Q: How does a small protein grip a largely helical surface where nonpolar patches lie among charged side chains and exposed backbone? The target is 2-dehydro-3-deoxyphosphogluconate aldolase / (4S)-4-hydroxy-2-oxoglutarate aldolase from Flavobacteriaceae.

Target sequence: MDKHTAVALLKKHPLVPLFYNDDRECCKLWIKSCYDGGVRVVEFTNRGEDALDIFAELHQWSRETCPGLVLGIGTVKDLDTAAAFKAAGAGFIVAPVLDIEVGVYCNAENLLWIPGCATLTEMYHGYRHGAGVVKAFPVHTLGGPDFIKSVLAPCPELRIMVSGGVEATRESYDDYIKAGAFCVGTGSSLFSVTGNKSASPEQIRKRCETILSDIS

Starting minibinder, 65 residues: MSLEPSLANLSPSAREVYERILRRNGVDPSSIDLSTASGRARIREVVLRHIARSQASIDRAVGRR

The predicted pose of the binder on its target:
């Protein structure tokens, strides 16, 4: 997927569930539940030794089961890892840190690069080096929506994905969107219930539907 | 403080990517000596200009929020 198409898709579908799970069937169930709830962009993460093999399987499976879904990869720390996931079908690359070599690779491949940033300086540096979107992480501890408003005031050119401590609720989603976030990443809050138990497929679907509903 | 990659010590994978960008911009990679400061400045200029064109195109097409 080219960089322009990926950025346009995030603008249209700004809720981005993110997760890692080493259980392939659980991954498929979570993606399908999000998709049935209206999600079209998901970030899997490179957080286990099987992550590349699982990602390749999820990509192949999602092309038939979830038409129009784009699967990206997070926790990409170097160029060779970015290249491996690109070859496996990653629609975009999310990095936990700002690494310009990853950025140069992604731009050479016309692939969306989303570097993790905790400061305006990092965000602006990423933008100038071809980040189509920059990730504000961990946004909750950075000041939440007020942080987003503050960095966009001097730098309105930034497209910001918020991630880290974002509650999977309509209220939290709306607060970030109103603050100027380009898209909203949510992880464990979407896939969990009290006591570190996984949410059911029905709960995940309903959470996504509620967040994405047209109700004012 | 520099967040720029070292152009003097590129990995083989990174070197291939930089050379691809040079060729796409009409620059023969063999004309650039990365052991010299002038060679590193030249490759940096070409790469940043390539990236800036891509970024400007997205900004016009998609807009900012």
């Amino acid at each position: 997927m080219d960089k322009h198409t990926a950025v346009a898709l995030l603008k249209k579908h700004p809720l981005v569930p993110l997760f890692y799970n080493d259980d392939r069937e659980c991954c498929k169930l979570w993606i399908k539940s999000c998709y049935d709830g209206g999600v079209r962009v998901v970030e899997f993460t490179n957080r286990g030794e099987d992550a590349l093999d699982i990602f390749a399987e999820l990509h192949q499976w999602s092309r038939e089961t979830c038409p129009g879904l784009v699967l990206g990869i997070g926790t990409v720390k170097d160029l060779d890892t970015a290249a491996a996931f690109k070859a496996a079908g990653a629609g975009f690359i999310v990095a936990p840190v700002l690494d310009i070599e990853v950025g140069v690779y992604c731009n050479a491949e016309n692939l969306l690069w989303i570097p993790g940033c905790a400061t305006l300086t990092e965000m602006y540096h990423g933008y100038r080096h071809g980040a189509g979107v920059v990730k504000a992480f961990p946004v909750h501890t950075l000041g939440g929506p007020d942080f987003i408003k503050s960095v966009l005031a001097p730098c309105p050119e930034l497209r910001i994905m918020v991630s880290g401590g974002v509650e999977a609720t309509r209220e939290s989603y709306d607060d970030y969107i109103k603050a100027g976030a380009f898209c909203v990443g949510t992880g464990s809050s979407l896939f969990s219930v009290t006591g570190n138990k996984s949410a059911s497929p029905e709960q995940i679907r309903k959470r996504c539907e509620t967040i994405l509903s047209d109700i004012s | 403080m520099s967040l720029e990659p070292s152009l003097a010590n590129l990995s083989p994978s990174a070197r291939e990517v930089y050379e691809r960008i040079l060729r796409r911009n009409g620059v023969d990679p063999s004309s650039i000596d990365l052991s010299t400061a002038s060679g590193r400045a030249r490759i940096r200029e070409v790469v940043l200009r390539h990236i800036a064109r891509s970024q400007a195109s997205i900004d016009r097409a998609v807009g900012r929020r």

A: It has to match both shape and polarity. All structures and outcomes here are computed rather than measured. Each trial makes swaps in the binder and is compared with the parent sequence, the best design so far.

Q: Y18, in the binder's first helix, rests on target V104. V62, in the second, touches target V7, K11 and F182. Is Y18D+V62N an improvement or a regression?

A: A large predicted regression. No reliable binding arrangement emerges. Making two hydrophobic contacts polar is a likely cause, though their effects cannot be separated.

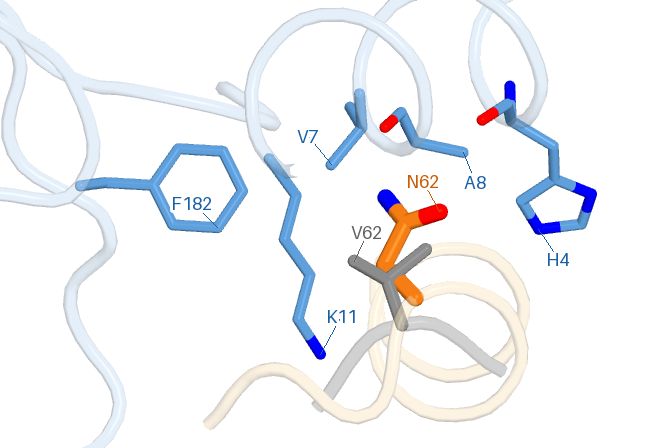
V62N overlaid on the parent's pose near target V7, K11 and F182, with the old side chain gray, the new orange and target residues blue. Only one of the repeated predictions is pictured each time, with dashes for its possible hydrogen bonds; some don't hold up in repeat predictions, and the text doesn't count them.

Q: In the binder's opening loop, L3 touches target H125 and E4 hydrogen-bonds to target H129. If we make L3A+E4W, do we lose affinity?

A: Yes, predicted affinity falls sharply. The binder has no convincing placement, and either the shortened side chain or the bulky replacement for an acid could be responsible.

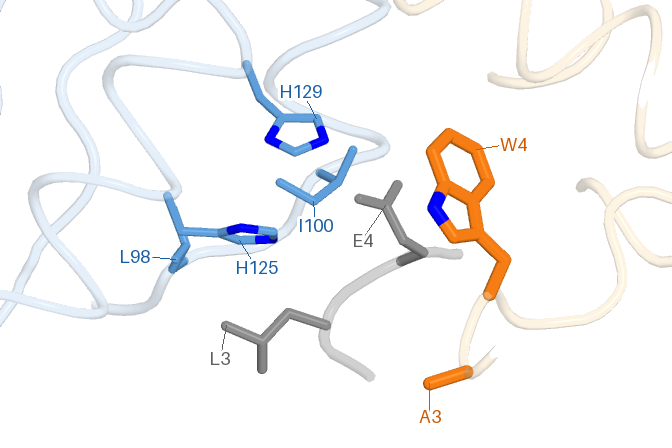
L3A+E4W overlaid on the parent's pose near target H125 and H129.

Q: Before I order E4S alone, changing that partner of target H129, does it hurt binding?

A: Yes, predicted binding suffers. The pose is again uncertain, suggesting that glutamate's charge or reach helps seat the loop.

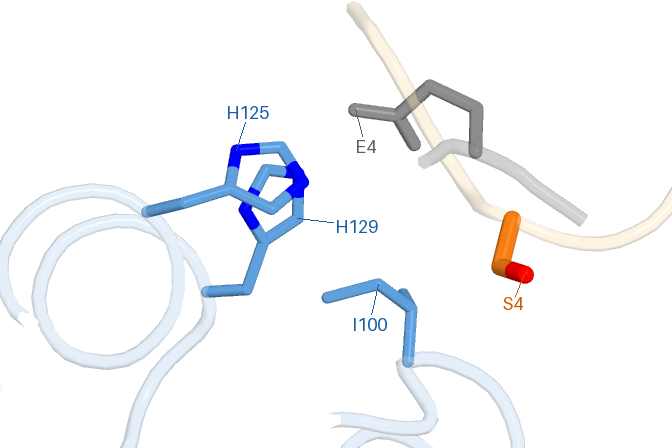
E4S beside target I100, H125 and H129.

Q: Loop residue S6 has no lasting target contact, while second-helix I51 lies against target N107 and H129. Is S6D+I51G a step forward or back?

A: A large step forward in the predictions, and it becomes the parent sequence. D6 makes no lasting contact either, and G51 only grazes target R128, H129 and G130. Binder E4 switches to target H125, while binder I21 and L48 gain target N107 and R128, respectively. Removing bulk may let the helices settle differently, but neither swap is tested alone.

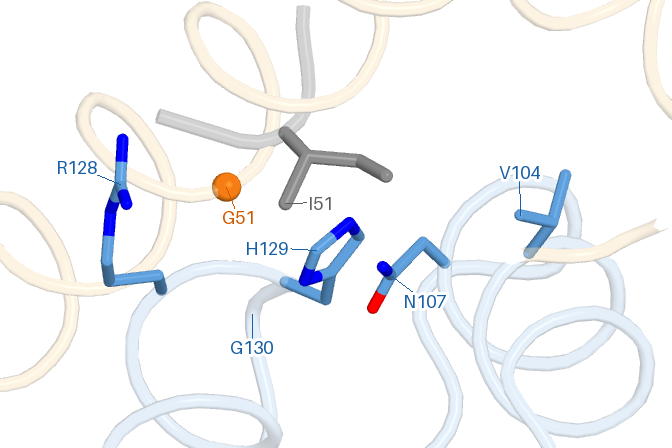
I51G near target N107, R128, H129 and G130.

Q: E4 now hydrogen-bonds to target H125. Does E4L cost affinity?

A: Yes, modelled affinity falls. Leucine only brushes that histidine and its side chain cannot hydrogen-bond, which probably explains the loss.

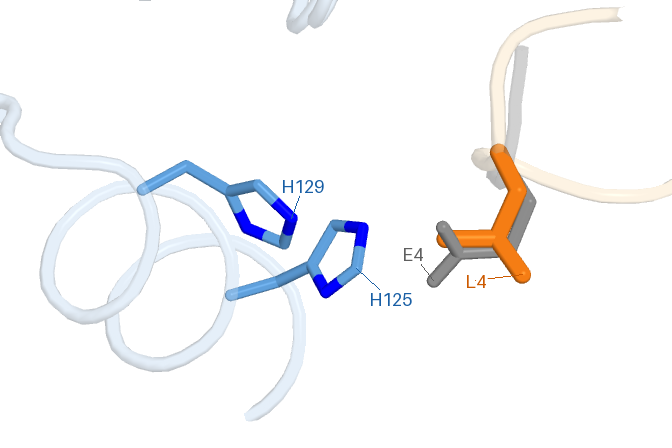
E4L beside target H125 and H129.

Q: First-helix V17 nestles against target L79, V104 and Y105. Before V17A goes on the order sheet, does it harm binding?

A: No, it is predicted to help, and it is carried forward. Alanine retains target V104 and Y105, and binder R20 gains packing against target A108. A smaller side chain may let the helix fit more snugly.

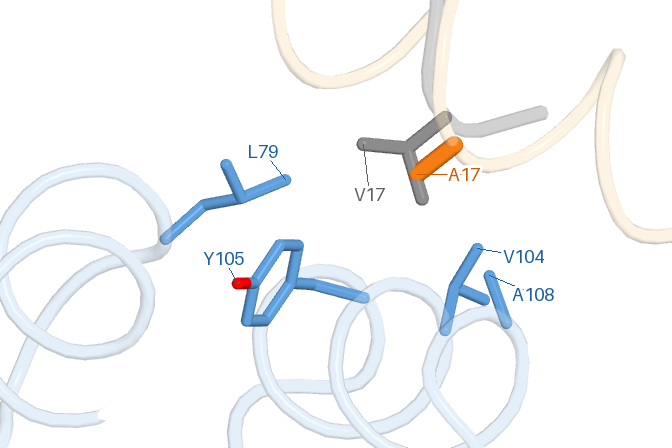
V17A among target L79, V104, Y105 and A108.

Q: First-helix S13 hydrogen-bonds to target D80, and second-helix I58 contacts target K3, H4, V7 and R159. Is S13Q+I58N better or worse?

A: Far worse, as computed. The binder adopts another pose, with Q13 against target H125 and N58 skimming target L52 and A84. Lengthening the serine or making the isoleucine polar could each upset the original fit.

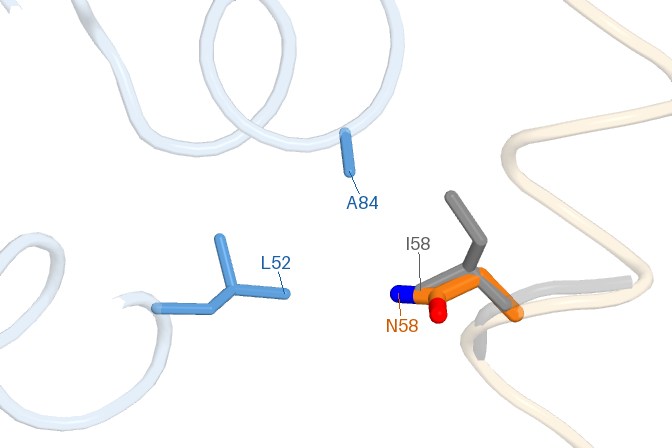
I58N near target L52 and A84, with the old binder overlaid on the new pose.

Q: First-helix R24 hydrogen-bonds to the backbone of target A108, and second-helix D59 forms a salt bridge with target R159. Do we lose affinity with R24E+D59P?

A: Yes, predicted affinity drops. Neither new residue holds a steady contact, and binder V62 loses its backbone hydrogen bond to target K11. Glutamate cannot donate arginine's hydrogen bond, and proline may distort the helix as well as removing the charge.

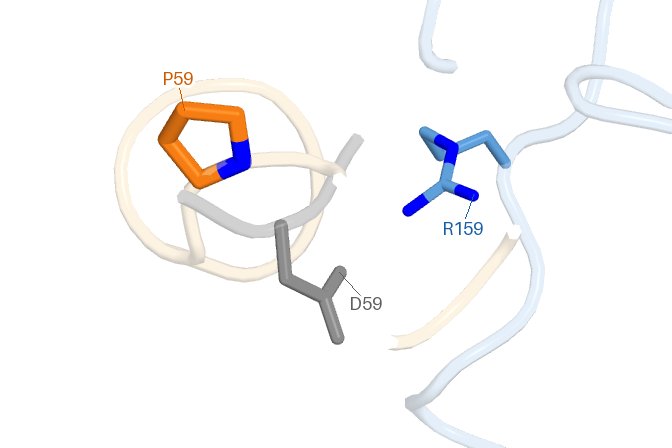
D59P beside target R159.

Q: A17 sits on target V104 and Y105. Before I order A17L, does it hurt?

A: Yes, predicted binding suffers badly. Leucine touches the same residues, so contacts alone don't explain it. With alanine ahead of both valine and leucine, limited space is a reasonable inference.

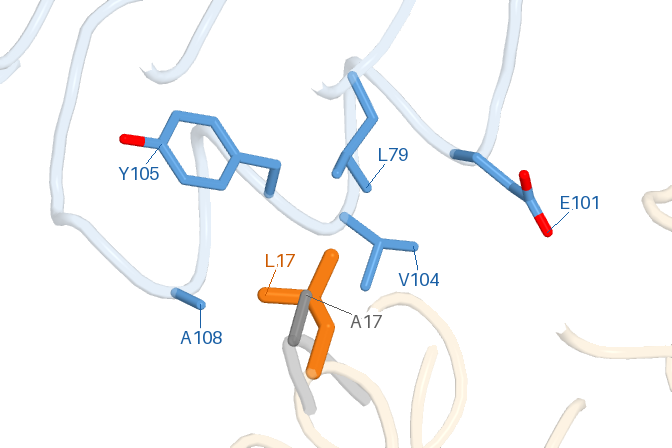
A17L among target L79, V104 and Y105.

Q: R24 bonds to the backbone of target A108. Is R24Q an improvement or a regression?

A: A predicted improvement, and it joins the parent sequence. Glutamine keeps the bond, and binder R20 gains one to the same backbone. A shorter, neutral donor may leave room for its neighbor.

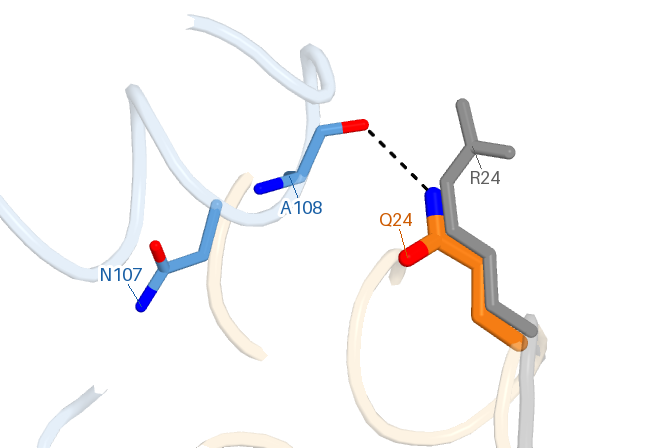
R24Q beside target N107 and A108.

Q: L3 leans on target H125, and E4 hydrogen-bonds to it. If we make L3D+E4D, does affinity fall?

A: No, predicted affinity is kept, and the parent sequence stays. D3 only grazes target L98 and H125, but D4 preserves the hydrogen bond. An acid at position 4 seems more important than leucine at position 3.

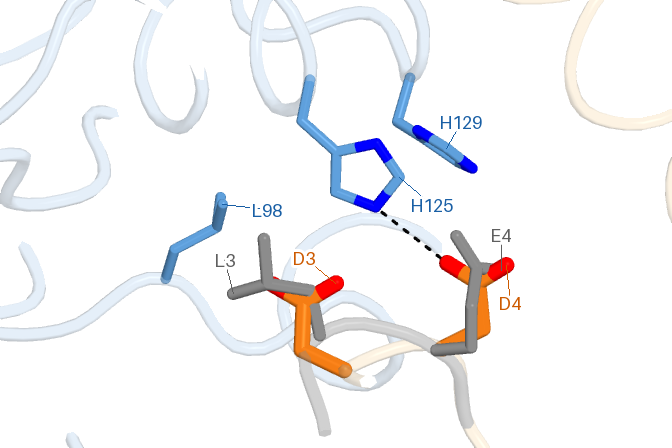
L3D+E4D near target L98, H125 and H129.

Q: Second-helix Q55 hydrogen-bonds to target R159 and the backbone of target Y127 and A131. Binder V62 touches target V7 and A8. Before I order Q55N+V62I, does it weaken binding?

A: No, it is essentially neutral in the predictions, and is not carried forward. N55 keeps those bonds except the one to A131, while I62 adds target F182. The changes may offset each other, or both may be minor.

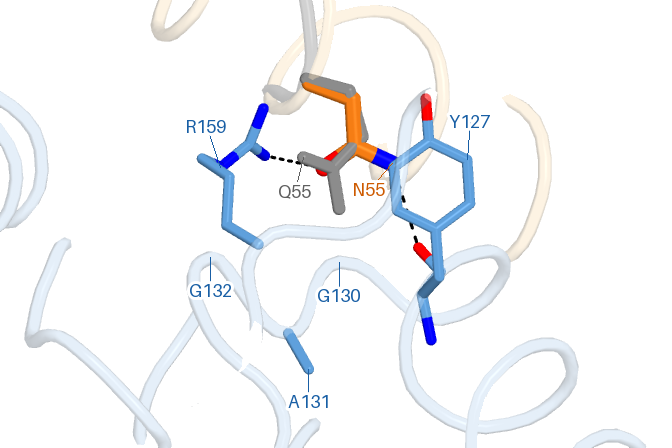
Q55N near target Y127, A131 and R159.

Q: Loop residue L10 lightly brushes target E101. Is L10E a gain or a setback?

A: A large predicted setback. E10 still brushes E101, but binder E4 and R20 lose their hydrogen bonds to target H125 and A108. Repulsion between the acids, or a disturbed binder loop, could be the cause.

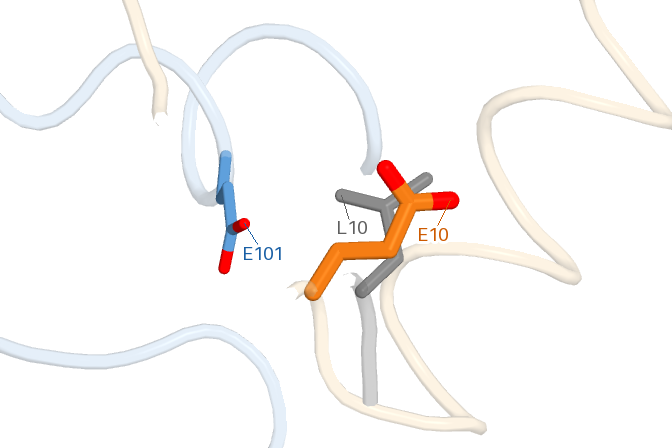
L10E beside target E101.

Q: First-helix I21 lies on target N107 and A108, and binder D59 pairs with target R159. Does I21R+D59A cost affinity?

A: Yes, computed affinity falls steeply. R21 keeps both neighbors, but A59 cannot form the salt bridge. That loss may matter, as may placing a long, charged side chain at a packing position.

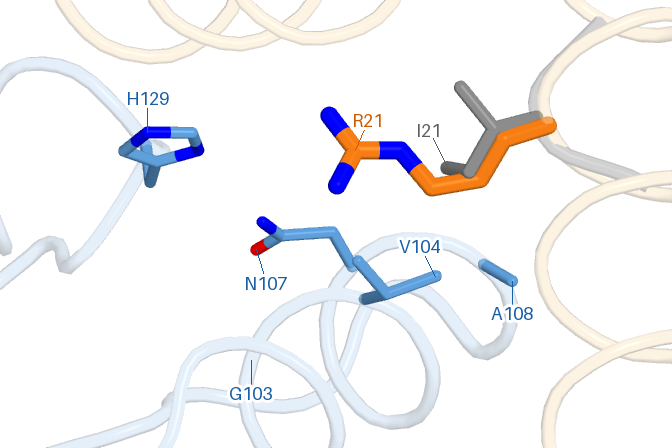
I21R near target V104, N107 and A108.

Q: Before I order I21W alone, at that contact with target N107 and A108, does it hurt binding?

A: Yes, predicted binding suffers greatly. Tryptophan adds target V104, but binder A17 loses it, and binder E4 and R20 lose hydrogen bonds. The large ring probably pushes other contacts out of place.

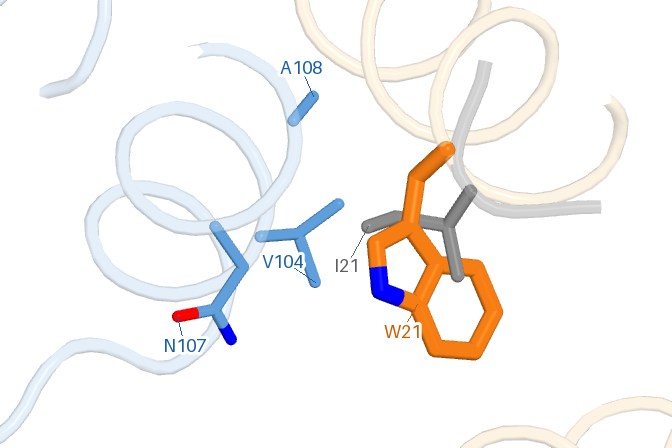
I21W against target V104, N107 and A108.

Q: First-helix R20 bonds to target A108 and forms a salt bridge with target E109. Binder I58 touches target K3, H4, V7 and R159. Is R20A+I58T an improvement or a regression?

A: Neither; it is predicted to perform on par, so the parent sequence stands. A20 scarcely reaches target A108, and T58 keeps only target V7. The contacts don't explain why these losses are tolerated.

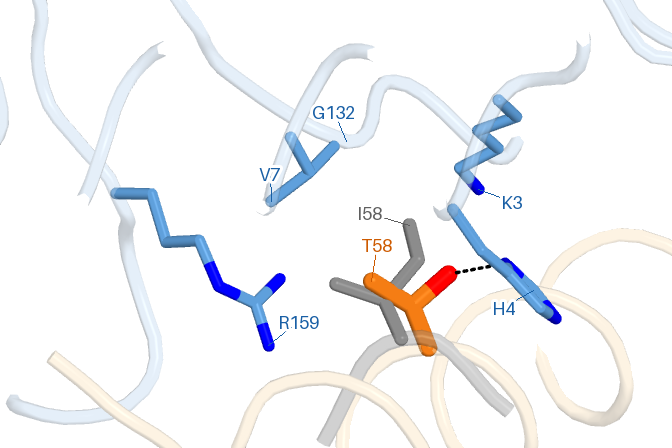
I58T near target K3, H4, V7 and R159.

Q: R65, at the binder's tail, has no stable target contact. If we make R65Y, do we lose affinity?

A: No, expected affinity holds, and the parent sequence is unchanged. Tyrosine finds no stable partner either, so this position probably contributes little.

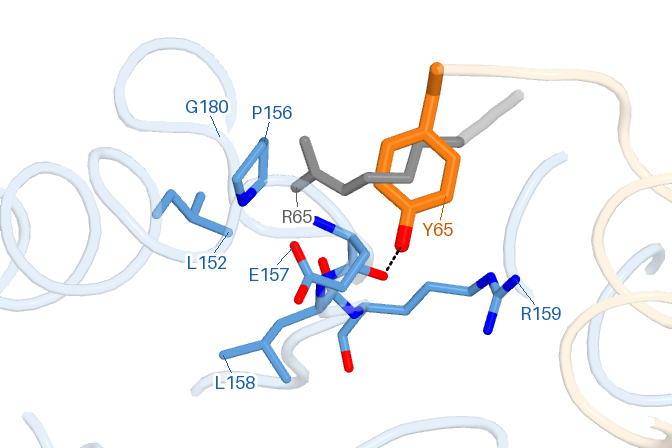
R65Y with target P156, E157, L158 and R159.

Q: Which design ranks best overall?

A: The one carrying S6D+V17A+R24Q+I51G, which is predicted to bind far better than the start and has a confidently modelled interface.

Its sequence: MSLEPDLANLSPSAREAYERILRQNGVDPSSIDLSTASGRARIREVVLRHGARSQASIDRAVGRR

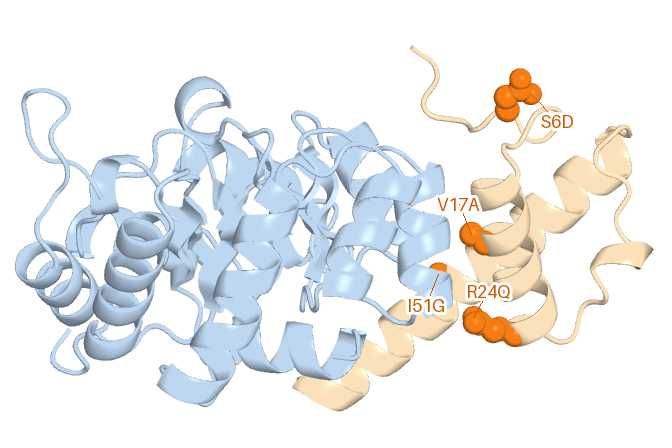
The final complex, with the target pale blue, the binder pale orange and side chains that differ from the start as orange spheres.

Q: What does this target want from a binder?

A: The predictions favor a close-fitting first helix along target V104 to A108, with small alanine at binder position 17, isoleucine at 21 and a neutral hydrogen-bond donor at 24. In the opening loop, they favor an acid at 4, facing target H125, and leucine over glutamate at 10. Glycine at 51 and aspartate at 6 are favored as a pair.

The best model also uses binder S13 against target D80, Y18 against target V104, an amide at 55 for the backbone of target Y127, an acid at 59 for target R159, and branched side chains at 58 and 62 over target V7. Support for these is less direct, since each is changed only alongside another residue.

The predictions argue against bulk at 17 or 21, losing the acid at 4 and adding one at 10. At this site, an extra contact appears to be worth little if it displaces the others.